# Side-chain preferences of a minibinder against ketosteroid isomerase

The target is ketosteroid isomerase: MTQRNGTCEDRREIFELLGDLSTVDKFFGEHVSDQVQWTMVGRHPLAGPYRNKRDFLDGTLEQVRARSGGLSFDLKAMYGTAEQTIVIMEGVATANDDNAYDPFYVWACRFADDKIVEVQAYVDSYVVTDLIHRVPSTREEPTALTAAQQAESRRTAVPGPLGTSTR

The starting design is a 79-residue minibinder: MSEAAEFMDEIEPGESVHFYLEDENGKLEPFGSFNKEELKQLFREGGIPYEKMTFAEAARAFASYMRAKVRARKAREAR

The predicted pose of the binder on its target:
């Protein structure tokens, strides 16, 4: 059928999983392709292309989780076509130093076979940079080589996830 | 061409964009459905020069504009 609007999927329920700490992992487990191409746009420590779901989660969501009591997303608006859905959200987390982490997010998600296969994601670069620099990770700190890689990644906007295929 | 302009160009003739906005209870509720030309008009009405903005800036500005329209409509209906 060629009328995409008449066949538009009810993606509201899918994205609403992001609104509760207990269901965020279900969103990624059930609705995001293992081979998703996820780009964090901008100049910030988490920026860059991630070439699969595990690399994306380790390099981004887990970095926020390591500095907070967990991250969920307050959905403010959603729109799109049958192929692409745009969600506008605010992060919801309490950083380990008791300050809020509430950056603005925009995700442009492309679907294939009822799963997200490509995302261009935007986050308030100041808010995410401030979190990463201000709040220590509860995970092991990066090595000196990792720090050099992070500096080079900010220059090229291609940061590698911690402990994964950074070359 | 900006990423927002690329998104606009990718909308096919006859295709509609469906919009959902957070209600007072935190749930996404349907607001409306607009074709490409209607969407462009909404951007013009809102004073949102999407061709000159990043995708995220345009998306955020548009959501704010649409929320304001919903509030104004509700205020008129309550009078």

The site lies mainly on the target's strands. The binder's first strand pairs with the backbone of target Lys76, Met78 and Gly80, beside a target helix carrying Cys8, Arg12 and Glu16. The binder's third helix covers a largely hydrophobic patch of target Ile86, Ile88, Phe104, Val106, Ala108 and Tyr122, while its first helix reaches target Gln84 and Arg110.

All structures and binding effects described here come from computational prediction, not from experiment. Each round mutates the reference, the best binder so far, which is initially the starting design.

## Round 1: E15R and L28I

Binder Glu15, in a loop, rests against target Thr81. Binder Leu28, on the second strand, touches target Arg12, Leu75, Ala77 and Met78, and its backbone hydrogen-bonds to target Arg12 and Glu16. The double mutant is predicted to bind far worse. It has no reliable placement, so the effects of charge reversal and altered branching cannot be separated.

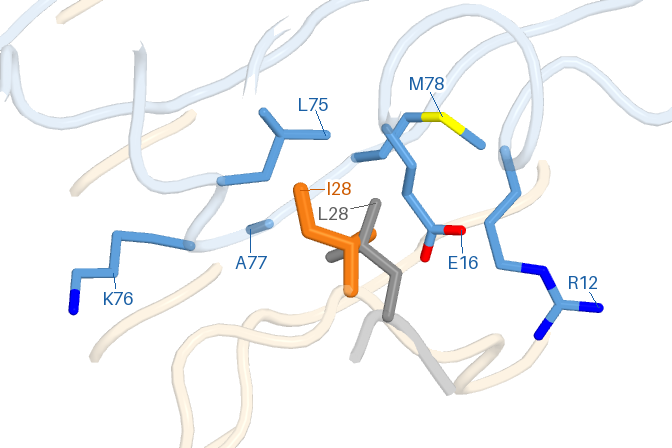
L28I is laid onto the reference pose near target Arg12, Leu75 and Met78, with the old side chain gray, the new one orange and target residues blue. Throughout, dashed lines are the polar contacts of just the one model drawn; the discussion ignores those that don't recur across predictions.

## Round 2: S16N and A56S

Binder loop residue Ser16 hydrogen-bonds to target Asn5, and Ala56, on the binder's third helix, meets target Val106 and Tyr122. The variant performs about the same in silico and is not kept. The asparagine loses the hydrogen bond and only grazes target Gly80, while the serine preserves alanine's contacts, probably because it is similarly small.

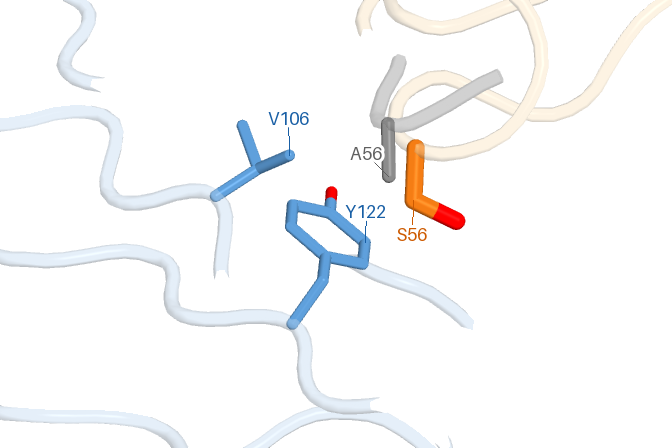
A56S is shown with target Val106 and Tyr122.

## Round 3: E15W and H18N

Binder Glu15 touches target Thr81, while His18, on the binder's first strand, lies against target Cys8 and pairs with the backbone of target Gly80. Replacing both gives a design that underperforms severely in silico. No dependable complex emerges. Losing the histidine ring or crowding the loop could be responsible.

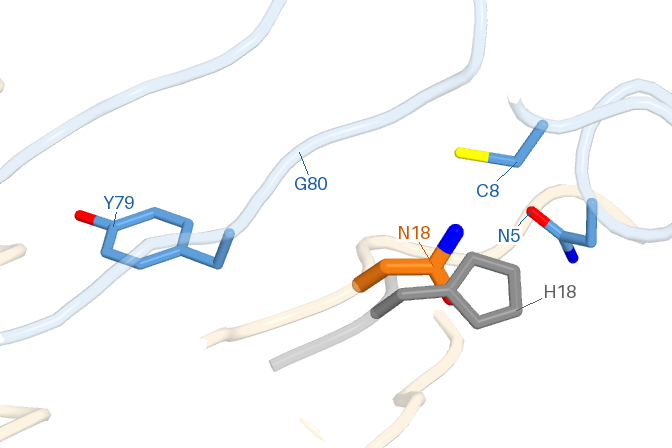
H18N is overlaid on the reference pose beside target Asn5, Cys8, Tyr79 and Gly80.

## Round 4: E15T and A59W

Glu15, the binder's contact with target Thr81, changes together with Ala59, which faces target Ile88 and Val106 from the third helix. This pair is predicted to bind worse. Threonine retains the loop contact, whereas tryptophan meets target Tyr79 and Ile86 instead of alanine's partners. The indole may be too large for the original space, although either mutation could contribute.

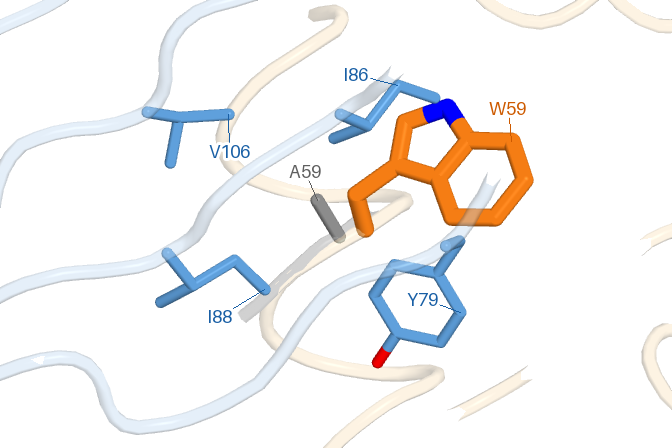
A59W appears among target Tyr79, Ile86, Ile88 and Val106.

## Round 5: S16K and E22F

Binder Ser16 hydrogen-bonds to target Asn5. Binder Glu22, on the first strand, sits near the like charge of target Asp74 and engages target Lys76 through backbone pairing, packing and a salt bridge. The variant underperforms in silico. Its position on the target is uncertain, but phenylalanine cannot form the salt bridge, which may be part of the cost.

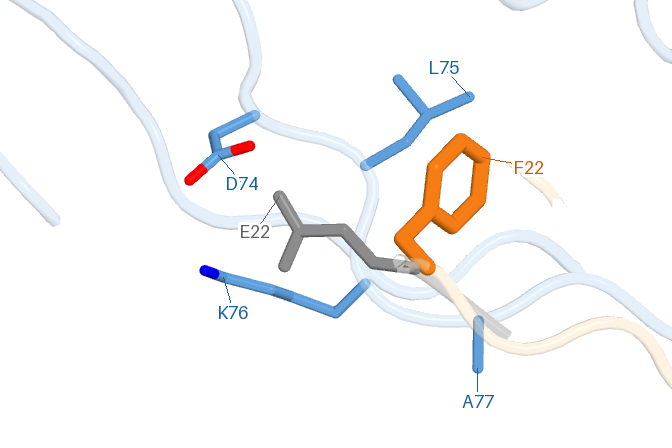
E22F is shown beside target Asp74, Leu75, Lys76 and Ala77.

## Round 6: Y20K

Binder Tyr20, on the first strand, lies against target Arg12 and Met78 and pairs with the latter's backbone. With lysine here, the design is predicted to bind far worse. No trustworthy pose is obtained. Plausibly, the mutation removes a broad aromatic surface while bringing a positive charge close to the arginine.

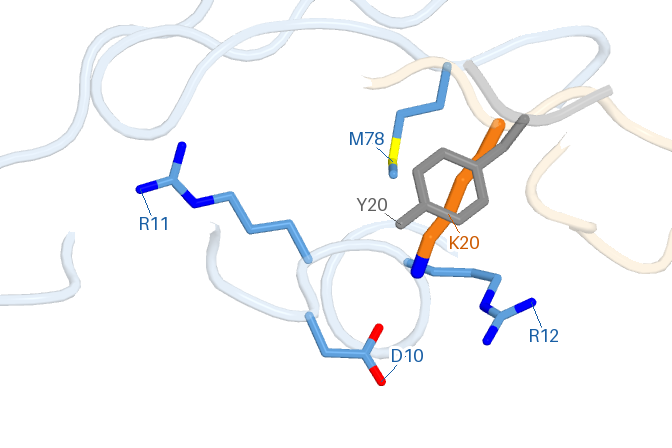
Y20K is superimposed on the reference pose near target Arg12 and Met78.

## Round 7: A56I

Binder Ala56 presents its methyl group to target Val106 and Tyr122. The isoleucine variant underperforms in silico. The larger side chain keeps target Tyr122 but exchanges Val106 for Phe104 and Val123, and binder Phe55 loses target Ala108. Added bulk seems to alter how the helix sits.

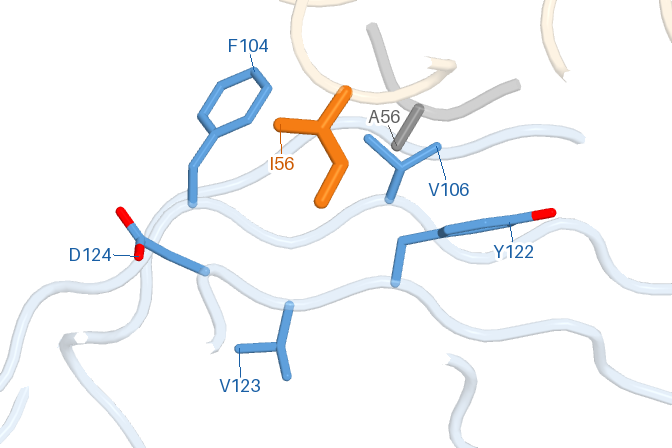
A56I is shown with target Phe104, Val106, Tyr122 and Val123.

## Round 8: E3Y and G14L

Binder Glu3, on the first helix, hydrogen-bonds to target Tyr122, and binder loop residue Gly14 just brushes target Gln3. Predicted binding is far worse with both replaced. The complex is too uncertain to interpret, though losing either the carboxylate or glycine's flexibility could matter.

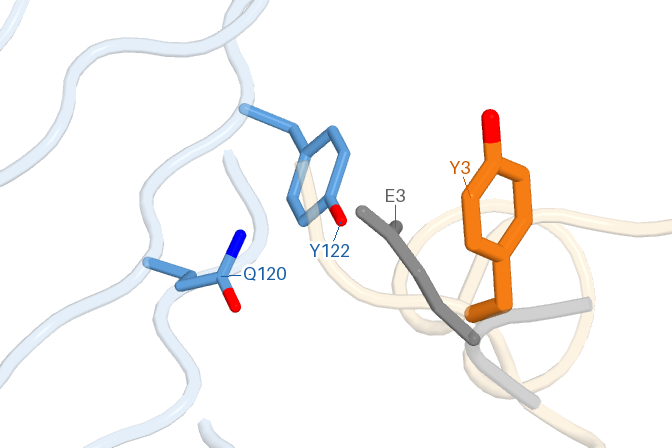
E3Y is laid onto the reference pose beside target Gln120 and Tyr122.

## Round 9: G14T

Binder Gly14, with its marginal contact to target Gln3, now changes alone. The variant is predicted to bind worse. Threonine finds no consistent partner, so contacts explain little. The loop may need a backbone conformation that favors glycine, which would also fit round 8.

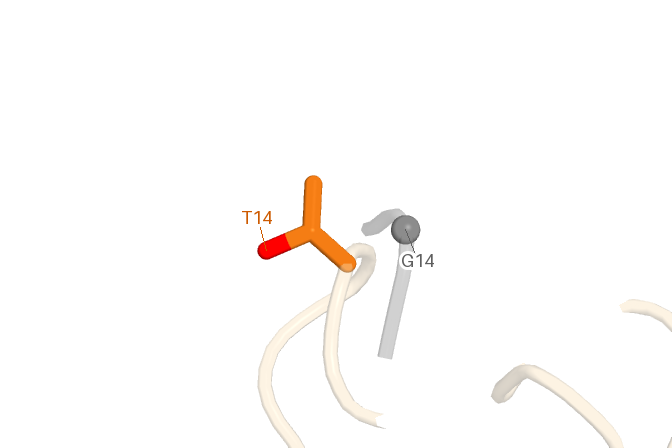
G14T is shown with no target residue close enough to draw.

## Round 10: S16L

Leucine replaces binder Ser16, the hydrogen-bond partner of target Asn5. This design outperforms the reference in silico and takes its place. The leucine only skims target Gly80 and Thr81, and binder Ala59 loses target Val106. These changes do not explain the gain, but, as in round 2, the serine's hydrogen bond appears dispensable.

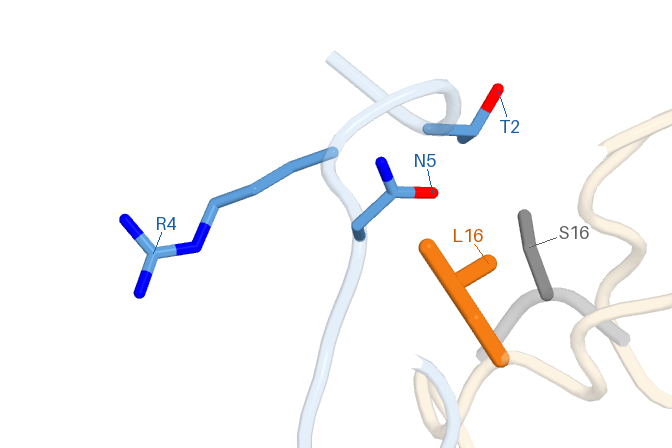
S16L appears with target Thr2, Arg4 and Asn5.

## Round 11: H18I

In the new reference, binder His18 touches target Asn5 and Cys8 and pairs with target Gly80. The isoleucine variant is predicted to bind far worse. It cannot be placed reliably. Together with round 3, this suggests that the flat, polar imidazole offers a fit that neither a branched hydrocarbon nor a small amide reproduces.

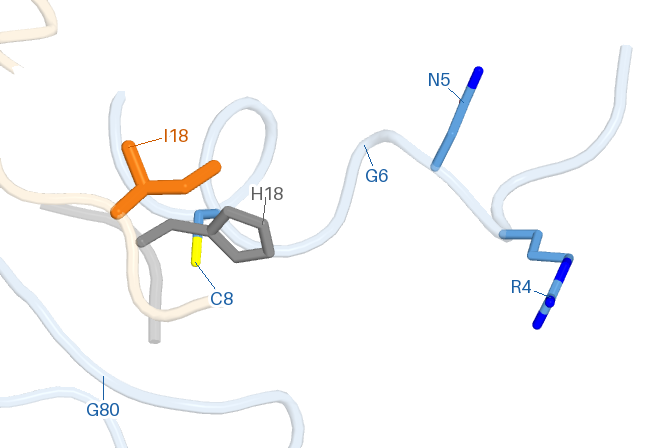
H18I is shown near target Asn5, Cys8 and Gly80.

## Round 12: E22Y

Binder Glu22, salt-bridged to target Lys76, becomes tyrosine. The design underperforms by a wide margin in silico. Tyrosine keeps the backbone pairing, touches target Glu16, Leu75 and Lys76, and hydrogen-bonds to that glutamate. However, the salt bridge disappears, and binder Leu28 loses target Leu75 along with its backbone bonds to target Arg12 and Glu16. The ring apparently gains its contacts at the expense of more valuable ones.

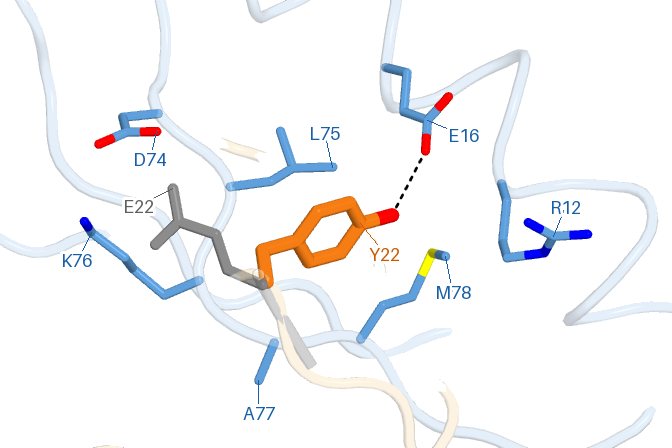
E22Y is shown among target Arg12, Glu16, Asp74, Leu75 and Lys76.

## Round 13: F31A

Binder Phe31, on the second strand, has no persistent contact with the target. The alanine variant is predicted to bind far better and becomes the reference, retaining S16L. Alanine has no steady partner either, but binder Phe7 gains target Gly80, and binder Phe19 gains target Ala77. The benefit is probably indirect, perhaps through repacking within the binder.

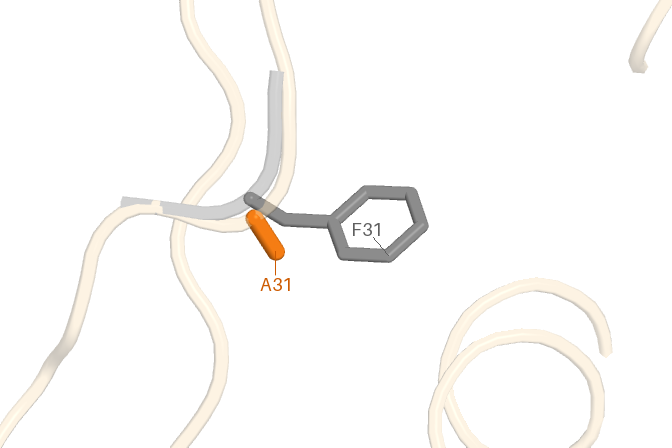
F31A is shown without target residues, none being near enough to draw.

## Round 14: E12Q and A59W

Binder loop residue Glu12 has no regular target partner, while binder Ala59 now meets target Tyr79 and Ile88. The combination underperforms heavily in silico. Glutamine stays unengaged, and tryptophan again touches target Tyr79 and Ile86. The contacts gained in round 13 vanish, as does that between binder Val17 and target Gly80. Crowding by tryptophan would fit round 4 too, but neither round isolates it.

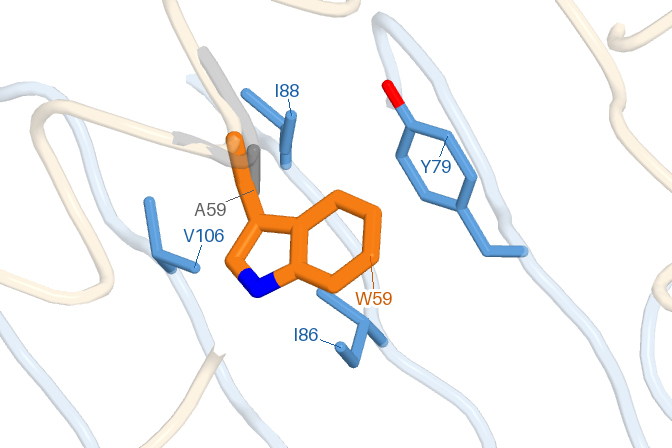
A59W is drawn with target Tyr79, Ile86, Ile88 and Val106.

## Round 15: F19M and F55N

Binder Phe19, on the first strand, contacts target Ala77 and Tyr79, and binder Phe55, on the third helix, contacts target Val106 and Ala108. The double mutant is predicted to bind better, and both mutations join the reference. Methionine keeps target Tyr79, while asparagine meets target Ile86 and Ala108. Among other shifts, binder Phe7 gains a backbone hydrogen bond to target Gln84, binder Arg60 reaches target Val106, and binder Leu28 loses its bond to target Glu16. Smaller side chains may let the helices settle more favorably, though neither mutation can be credited alone.

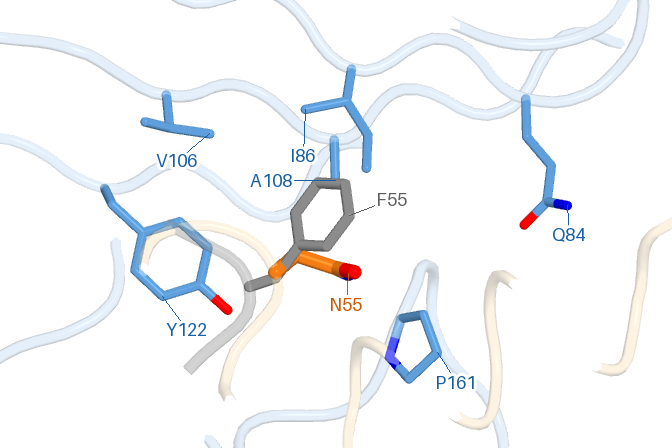
F55N is shown with target Gln84, Ile86, Val106, Ala108 and Tyr122.

## Round 16: M19E and E22Y

Binder Met19 leans on target Tyr79, and binder Glu22 holds its salt bridge to target Lys76. In silico, the variant greatly underperforms the reference. The new glutamate hydrogen-bonds to target Tyr79 and the tyrosine to target Glu16, but the salt bridge is gone, and binder Phe7 loses target Tyr79 and its bond to target Gln84. Given round 12, E22Y could account for the decline, leaving the effect of M19E unclear.

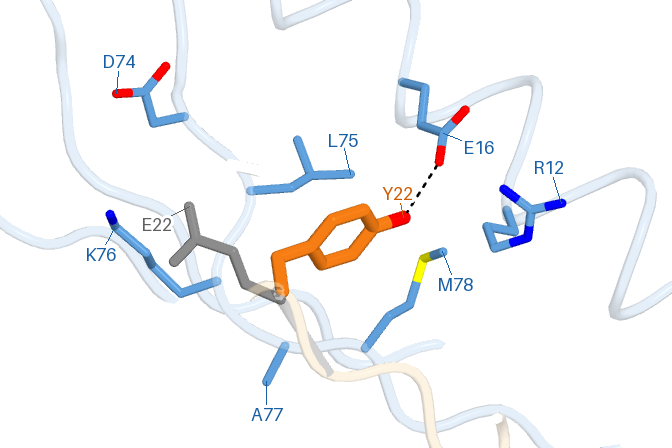
E22Y appears beside target Glu16, Asp74, Leu75 and Lys76.

## Round 17: V17Y

Binder Val17, on the first strand, sits against target Tyr79 and Gly80. The tyrosine variant is predicted to bind far worse. It keeps those partners and adds target Thr81, but binder Glu10 loses its salt bridge to target Arg110, and binder Phe7 suffers the same losses as in round 16. The ring probably displaces the first helix, which carries both residues.

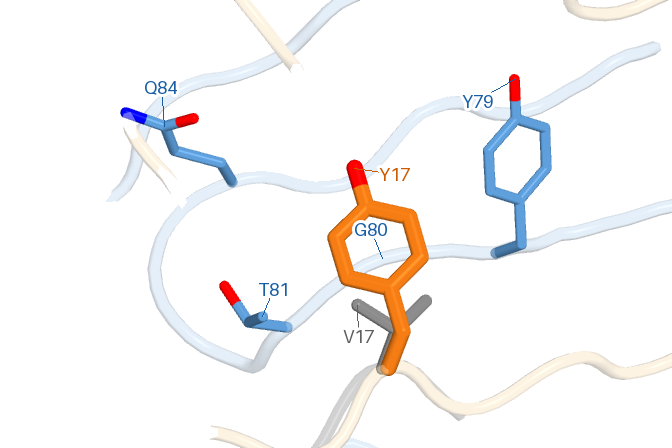
V17Y is shown with target Tyr79, Gly80, Thr81 and Gln84.

## Round 18: P30E and S64D

Binder Pro30, on the second strand, scarcely reaches target Arg12, and binder Ser64, on the third helix, has no lasting target contact. Predicted binding is about unchanged, so the reference stands. Neither acidic residue engages the target consistently, which may explain the tolerance, although binder Leu28 loses its bond to target Arg12 and binder Arg60 loses target Val106.

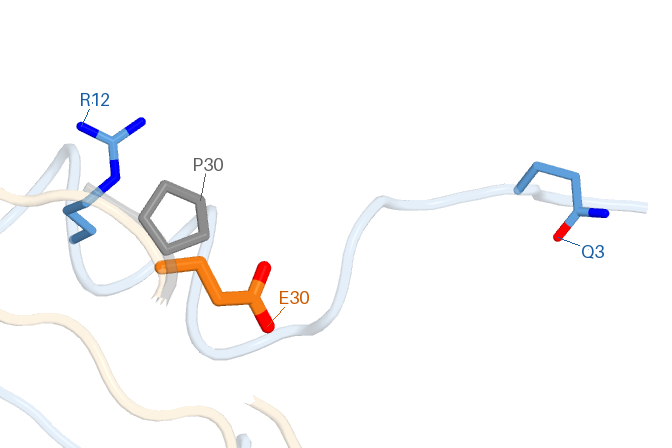
P30E is shown with target Gln3 and Arg12.

## The design carrying S16L, F19M, F31A and F55N

The best design in the series is the reference from round 15: MSEAAEFMDEIEPGELVHMYLEDENGKLEPAGSFNKEELKQLFREGGIPYEKMTNAEAARAFASYMRAKVRARKAREAR

It is predicted to bind far better than the starting design, and its interface is modelled with confidence.

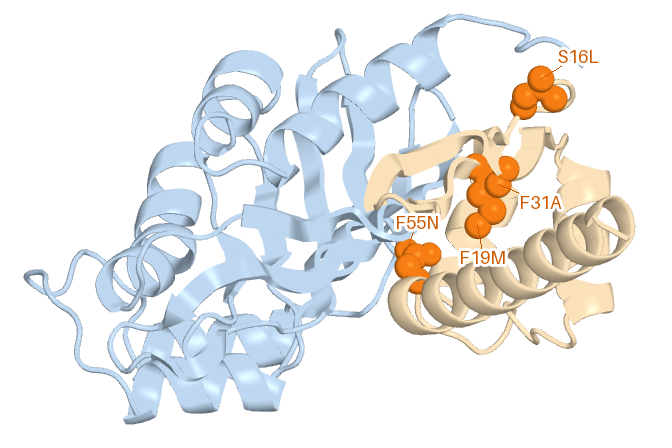
The whole complex shows the target in pale blue and the binder in pale orange, with the side chains changed by S16L, F19M, F31A and F55N as orange spheres.

## What the target wants from a binder

The predictions favor a binder strand paired with target Lys76, Met78 and Gly80. Along it, they prefer compact Val17 against target Tyr79, the His18 ring against target Cys8, aromatic Tyr20 against target Arg12 and Met78, and acidic Glu22 opposite target Lys76. Nearby, binder Leu28 supplies hydrophobic contact with target Leu75 and Met78.

The helices complete the modelled interface. Binder Glu3 and Glu10 make polar contacts with target Tyr122 and Arg110, respectively, while binder Phe7 and Phe62 meet target Tyr79 and binder Arg60 lies on target Phe104 and Val106. A small side chain is favored at binder position 56, and probably at 59. Binder Met19 and Asn55 are favored as a pair over phenylalanines. Outside the main contacts, the predictions prefer glycine at binder position 14, leucine at 16 and alanine at 31.

The predictions argue against lysine at binder position 20, removal of the ring at 18, aromatic residues at 17 or 22, and added bulk on the third helix at 56 and probably 59. At this site, larger side chains often gain local contacts while disrupting others, and predicted binding suffers.